# Nanobody mutants against a Mucilaginibacter cupin

A lone phenylalanine sat amid aspartates and lysines at the binding site on the target, a cupin domain-containing protein from Mucilaginibacter. The binder was a 117-residue nanobody. All structures and binding effects here came from computation rather than measurement.

Target sequence: MIIKKILAELGTTDRPLSKIIKTGDSFKTMAIGLKKGVTWRDHKAIMPTKLMVMEGRVTYVQGEKKVELDKFDDLDIPVNIVHSLQAAENSICILIQG

Starting nanobody: DVQLVESGGGVVQPGGSLRLSCVASGYSVSSQQQGWYRQAPGKEREKVAHISTYGSTWYADSAKGRFTISRDESKNTVYLQMNSLRPEDTAAYYCRAILSEEISQYWGQGTLVTVSS

Predicted starting complex, target first:
Amino acid sequence: MIIKKILAELGTTDRPLSKIIKTGDSFKTMAIGLKKGVTWRDHKAIMPTKLMVMEGRVTYVQGEKKVELDKFDDLDIPVNIVHSLQAAENSICILIQG
Amino acid sequence: DVQLVESGGGVVQPGGSLRLSCVASGYSVSSQQQGWYRQAPGKEREKVAHISTYGSTWYADSAKGRFTISRDESKNTVYLQMNSLRPEDTAAYYCRAILSEEISQYWGQGTLVTVSS
């Protein structure tokens, strides 16, 4: 299972882990794993993206905006806006893009 | 301007019940997600309940079966019904909203719950 694999691998890296769950013509769903203290560095989404936290706690950063997201919080990430994620705890997120 | 105002805290005996209210202004409670958090003295703040935009709920293990989060769109209010209260439920309770499209979060000022004999 993708989520169980990410959980098992979190302790082996200081970089974000990602795995595609499903992809189609105009959408992509991904699982993202972040070990406590890891930052998914500044980047842009090329499609409208919903971020959902399934485990842990992450801080979403977009310019001066910072939103702490706990388990089951979600956030809509706009297209072409620089943002990052910072893991306050070992975290699993789902990205739904499209 | 978004504002959240909690009320309903107080002193109650073990086994008792309280209903916390969080009156929202500046957005509709049915269109966004909300949560209840608590912080006891000397402890980290913890999330105890969540309600999604679509009405799905989640509870921390410490609250499951005893607490119920709900909202009333006509009063623009989020509730936390707390039953079978225990001394370890003693804390300041905070209402929080996340406005997903605005990428913003808002907190109430808190309401104190004390459970003691």

Residues were numbered sequentially along each chain, not by an antibody scheme. The phenylalanine, target F72, lay among the acidic D70, D73 and D74, near the more hydrophobic V67, L69 and L75. The starting nanobody met this mostly β-strand surface with its three CDRs and framework residues Y37 and K47. Each mutant was made from, and compared with, the baseline, meaning the best design up to that point.

## 1. Q105A

Predicted binding rose with Q105A. This CDR3 glutamine had packed against target V67, which the alanine only grazed. Binder S100 also traded its hydrogen bonds with target D76 for one to the D74 backbone and packing on L75. A long polar side chain may have been a poor neighbor for valine, or the loop may simply have settled better. The mutant became the baseline.

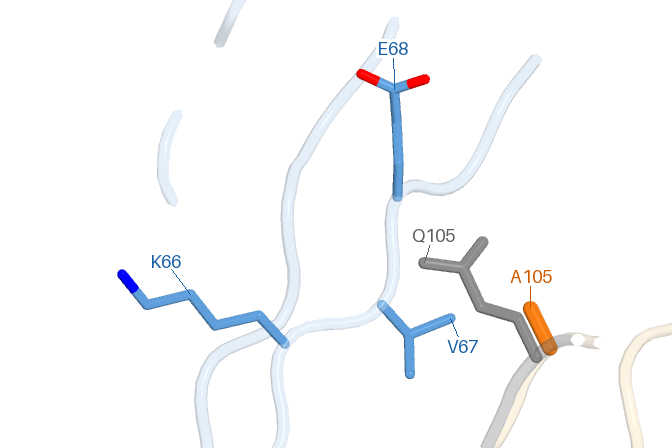
Q105A beside target K66, V67 and E68, with the old side chain gray, the new one orange and target residues blue. The close-ups each come from a single predicted structure, whose polar contacts are dashed; only those that persist from model to model count as bonds in the text.

## 2. W58Y

W58Y was expected to leave binding about as it was. The CDR2 tryptophan had covered target K71 and F72, while tyrosine reached only F72. Binder S100 also let go of target D74 and L75. The smaller ring apparently sufficed here, and the baseline kept W58.

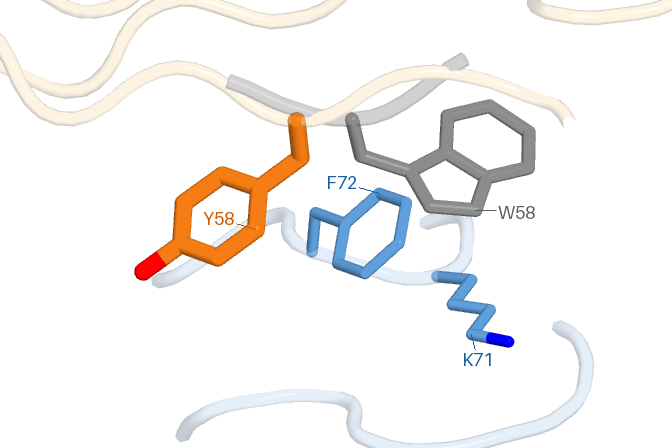
W58Y with target K71 and F72.

## 3. T53S + S104K

Against the baseline, T53S + S104K was predicted to bind better. Position 53 in CDR2 had no lasting target contact as either residue, and position 104 in CDR3 only brushed target V67 before and after. Binder I103 gained packing on target Q62 and V67, while S100 lost its contacts with D74 and L75. The benefit may have been indirect and could not be assigned to either change. Both entered the baseline.

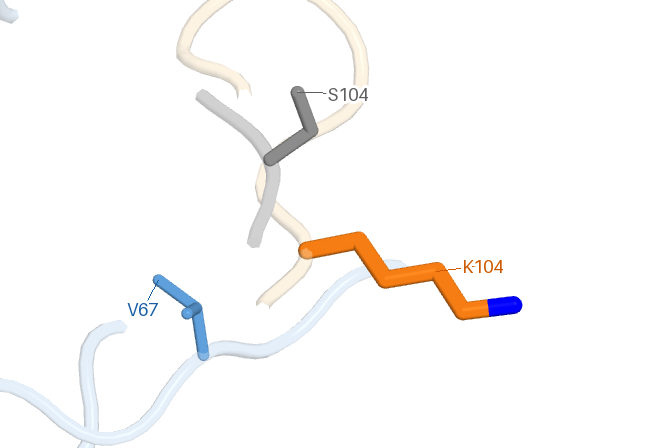
S104K near target V67.

## 4. S100P

With S100P, computed binding dropped. Serine and proline alike made only glancing contact with target L75. Binder I98 gained packing on target L69, and binder H50 lost its hydrogen bond to target D73. Proline restricts the backbone and lacks an amide hydrogen, which may have suited CDR3 poorly, but the contacts gave no clear cause. S100 stayed.

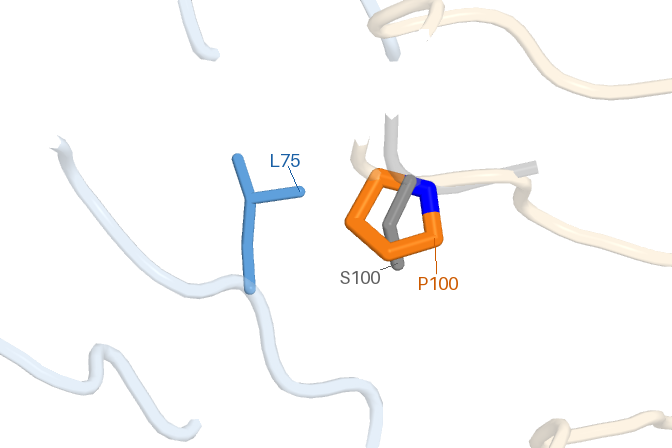
S100P next to target L75.

## 5. E102Q + I103W

E102Q + I103W was expected to weaken binding. CDR3 position 102 remained at the fringe of target K65. Binder I103 had packed on target Y60, Q62, K65 and V67. Tryptophan gave up V67, reached L75 and P78, and hydrogen-bonded to the D76 backbone. The bulky ring may have fitted less well despite its wider reach, though its effect was not separated from that of E102Q. Neither change was kept.

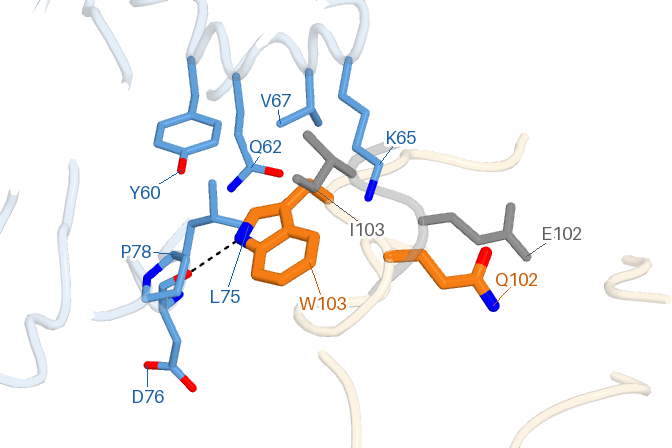
I103W and E102Q with target Y60, Q62, K65, V67, L75, D76 and P78.

## 6. E102R

The E102R mutant was judged equivalent to the baseline in modelled binding. Like the glutamate, the arginine hardly met target K65, which probably explained why reversing the charge mattered so little. Binder S100 gained a hydrogen bond to the target D76 backbone, and I103 exchanged target Q62 for L75. The baseline did not change.

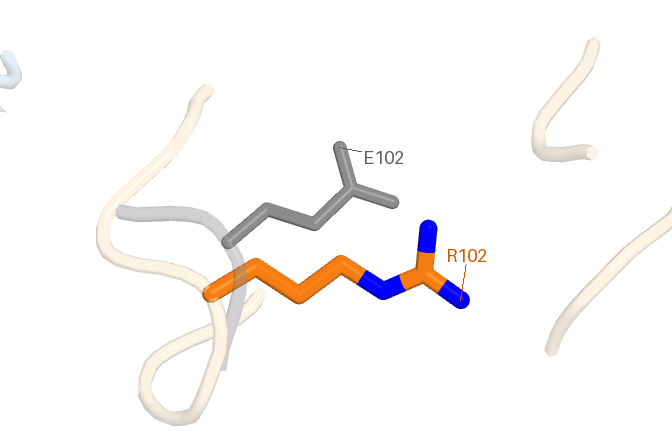
E102R, with no target residue close enough to be drawn.

## 7. Y59D + I103M

Predicted binding stayed level with Y59D + I103M. In CDR2, Y59 had only skimmed target F72, and aspartate made no persistent contact. Methionine at 103 held target Y60 and K65 but swapped Q62 and V67 for L75 and P78. Binder H50 lost its hydrogen bond to target D73. A flexible hydrophobic chain seemed an acceptable substitute for isoleucine, at least in this pair. The baseline stood.

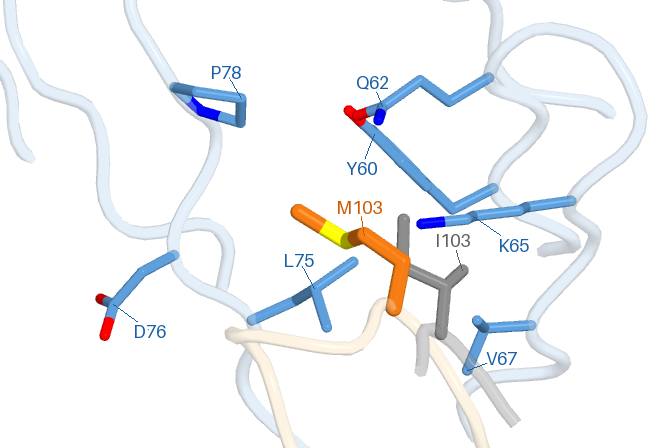
I103M among target Y60, Q62, K65, V67, L75, D76 and P78.

## 8. Y59G + S100R

Y59G + S100R was expected to make little difference to binding. Glycine gave up the tyrosine's faint contact with target F72. Where S100 had grazed target L75, arginine packed on it and formed a salt bridge with D74, but also approached the positive target K50. Attraction and repulsion may have cancelled. Binder H50 again lost its hydrogen bond to target D73. The pair was set aside.

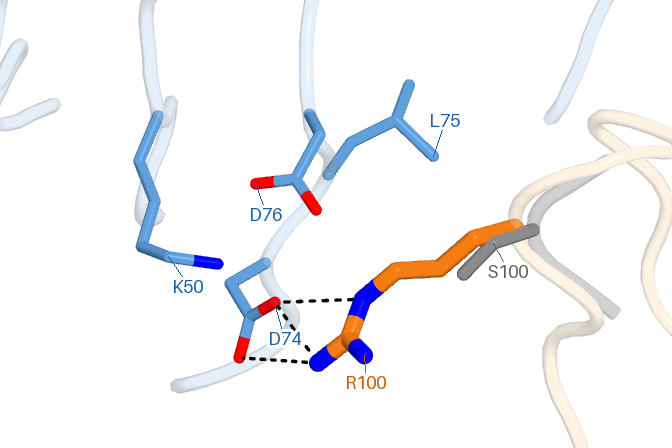
S100R with target K50, D74, L75 and D76.

## 9. H50L

Compared with the baseline, H50L was predicted to bind worse. This CDR2 histidine had packed on target F72 and D73 and hydrogen-bonded to both, reaching F72 through its backbone. Leucine, which has no polar side-chain atoms, retained only the F72 packing. Binder R96 also lost its hydrogen bond to the target E68 backbone, and new contacts from binder S100 to target D76 and from I103 to L75 did not compensate. The position appeared to need polarity as well as shape, and H50 was retained.

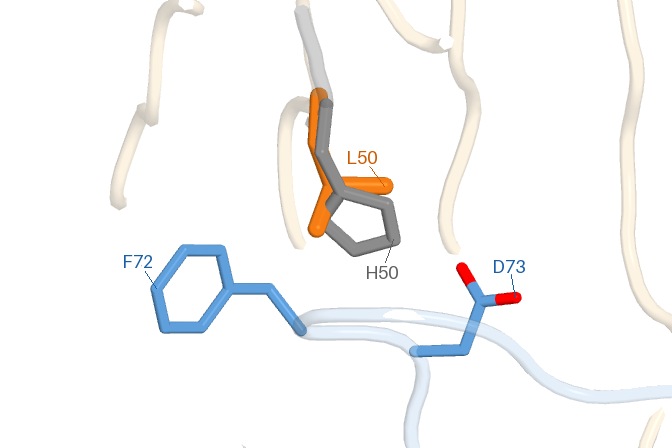
H50L against target F72 and D73.

## 10. W58P + E101S + E102R

Computed binding rose with W58P + E101S + E102R. Proline packed on target F72, as tryptophan had. In CDR3, S101 lost the glutamate's marginal contact with target K65, while position 102 stayed marginal. Binder S53 now hydrogen-bonded to target K50 and, through both side chain and backbone, to D74, although binder H50 lost its bond to target D73.

Removing two glutamates may have eased the approach to an acidic surface, and proline may have repositioned CDR2. E102R alone had been neutral, but no single change could be credited. All three entered the baseline.

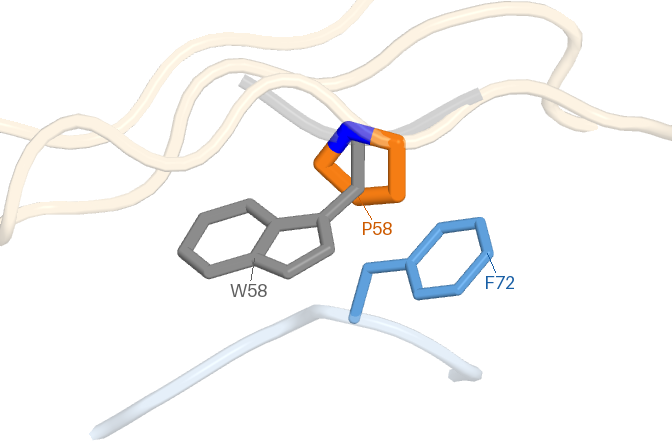
W58P beside target F72.

## 11. S52R + A105F

S52R + A105F was expected to weaken binding sharply. In CDR2, S52 had lightly touched target D74, whereas arginine packed on F72 and hydrogen-bonded to its backbone. Phenylalanine at 105 pressed on target V67 and E68, where alanine had only grazed V67. Binder Q33 gained a hydrogen bond to target D74, but S53 lost its bonds to K50 and D74. Either larger side chain could have pushed the loops out of place. Both were discarded.

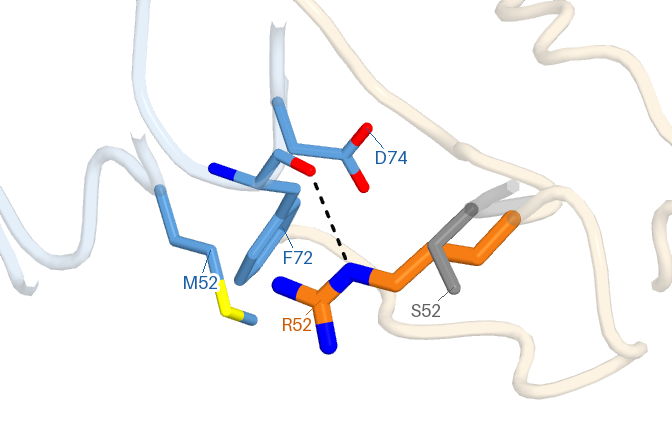
S52R with target M52, F72 and D74.

## 12. H50T + R102V + I103S

The H50T + R102V + I103S mutant was judged far worse than the baseline in predicted binding. It had no reliable pose, so new contacts could not be read. Binder H50 had held target F72 and D73, R102 had only brushed K65, and I103 had covered Y60, Q62, K65, K66, V67 and L75. Shrinking both H50 and I103 plausibly removed two anchors at once, though the changes were not separated. The baseline was unchanged.

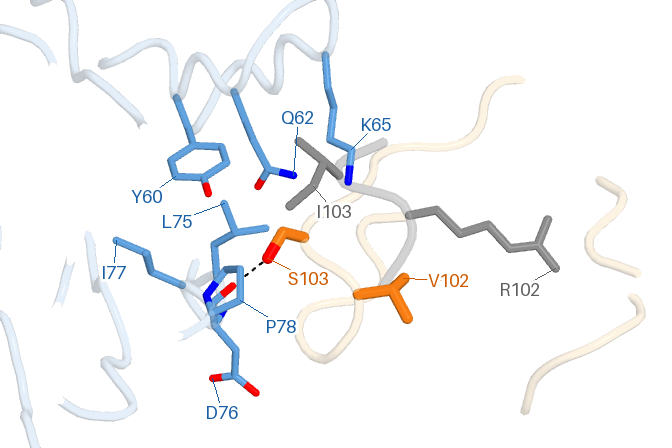
I103S and R102V with target Y60, Q62, K65, L75, D76, I77 and P78.

## 13. S53D + R96Y

Modelled binding fell steeply with S53D + R96Y, and the binder's placement became uncertain. S53 had hydrogen-bonded to target K50 and D74. R96, in CDR3, had formed a salt bridge with target D73 and a hydrogen bond to the E68 backbone. Aspartate would put a negative charge beside D74, and tyrosine could not replace the salt bridge, so either might have been responsible. Neither was kept.

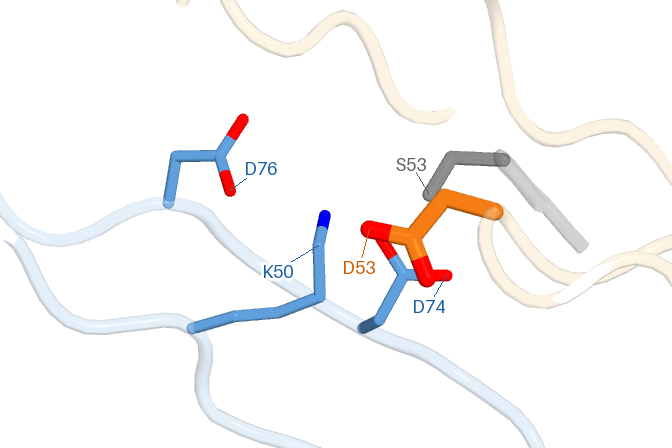
S53D near target K50, D74 and D76, with the mutant laid onto the baseline's pose.

## 14. H50R

H50R was expected to weaken binding greatly. Arginine abandoned the histidine's contacts with target F72 and D73 for a salt bridge with D70 and a hydrogen bond to the K71 backbone. Binder Y37 lost its hold on target D70, and K47 lost its own bond to that K71 backbone. Added packing by binder Q33, K47 and S100 did not make up for this. The long side chain seemed to have taken over partners already served by the framework. H50 stayed.

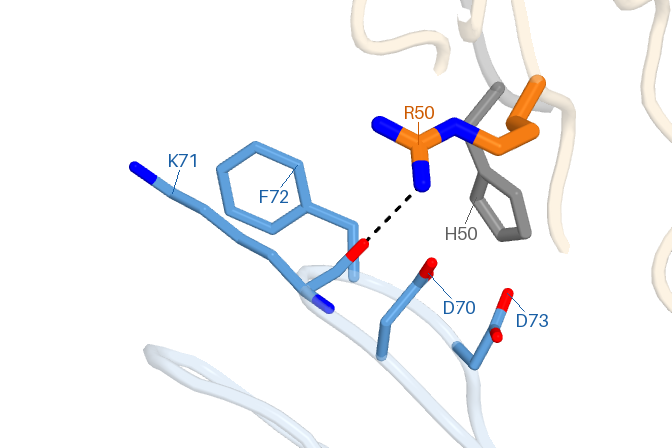
H50R among target D70, K71, F72 and D73.

## 15. R96G

Set against the baseline, R96G was predicted to bind far worse, with no trustworthy pose. Glycine removed the side chain that had paired with target D73 and hydrogen-bonded to the E68 backbone. This single change suggested that the arginine was a central anchor, although glycine may also have loosened the base of CDR3. R96 was retained.

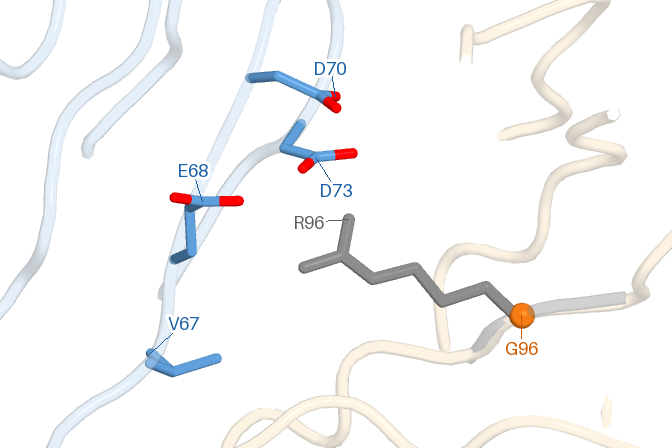
R96G with target V67, E68, D70 and D73, the mutant laid onto the baseline's pose.

## 16. Q34H + P58Y

Predicted binding held level with Q34H + P58Y. CDR1 position 34 had no stable target contact either way, and tyrosine packed on target F72 as proline had. Binder S53 lost its hydrogen bond to target K50 and its backbone bond to D74, and I103 left target K66. Those contacts therefore seemed individually dispensable. The baseline stood.

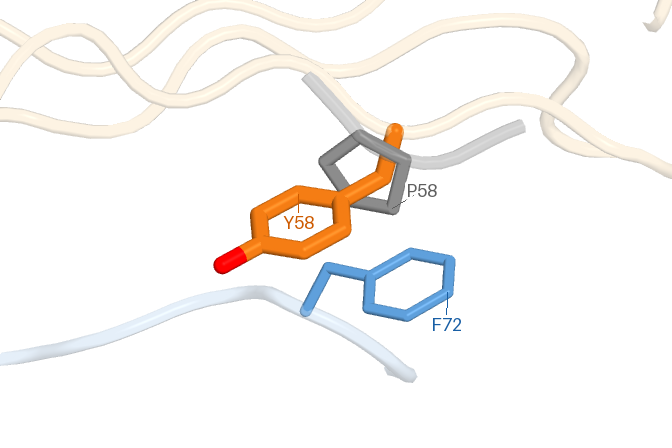
P58Y against target F72.

## The final design

The best design was mutant 10, carrying T53S + W58P + E101S + E102R + S104K + Q105A relative to the start. It was predicted to bind far better than the starting nanobody, with a confidently modelled interface.

Final nanobody: DVQLVESGGGVVQPGGSLRLSCVASGYSVSSQQQGWYRQAPGKEREKVAHISSYGSTPYADSAKGRFTISRDESKNTVYLQMNSLRPEDTAAYYCRAILSSRIKAYWGQGTLVTVSS

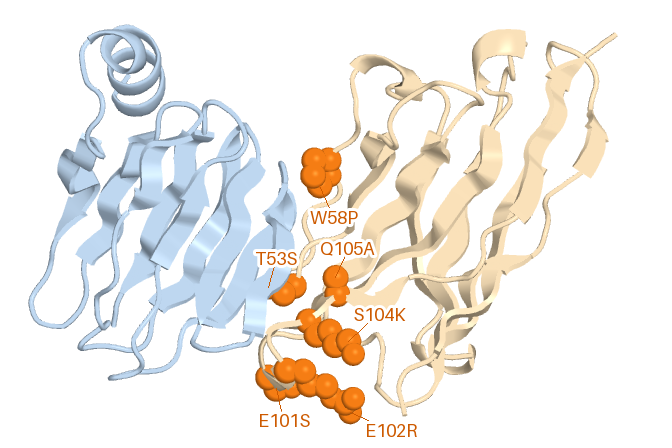
The final complex, with the target pale blue, the binder pale orange and side chains that differ from the start as orange spheres.

## What the predictions favored

The predictions favored a precise polar fit to target D70 through D74. Binder R96 supplied a positive charge for D73 and a hydrogen bond to the E68 backbone. Binder H50 offered a compact polar ring to F72 and D73, a role neither leucine nor arginine filled. Y37 and K47 held target D70, Q33 held D74, and I98 packed on L69 and D73, though these binder positions were never varied.

Around that core, the favored design had a hydrophobic side chain at binder 103 against target Y60, V67 and L75, with isoleucine preferred and methionine apparently tolerated. Small residues sat at binder 52, 53 and 105, with S53 hydrogen-bonding to target D74 and Y54 packing on target M52 and D74. Position 58 covered target F72 as tryptophan, tyrosine or proline, while 59 and 102 appeared permissive.

The predictions argued against replacing binder H50 or R96, or placing proline at 100. Less certainly, because the changes came in combination, they disfavored bulk at 52 or 105, aspartate at 53, and tryptophan or serine at 103. An added salt bridge or extra packing did not by itself improve predicted binding, and the outcome was much worse when established contacts were displaced in exchange.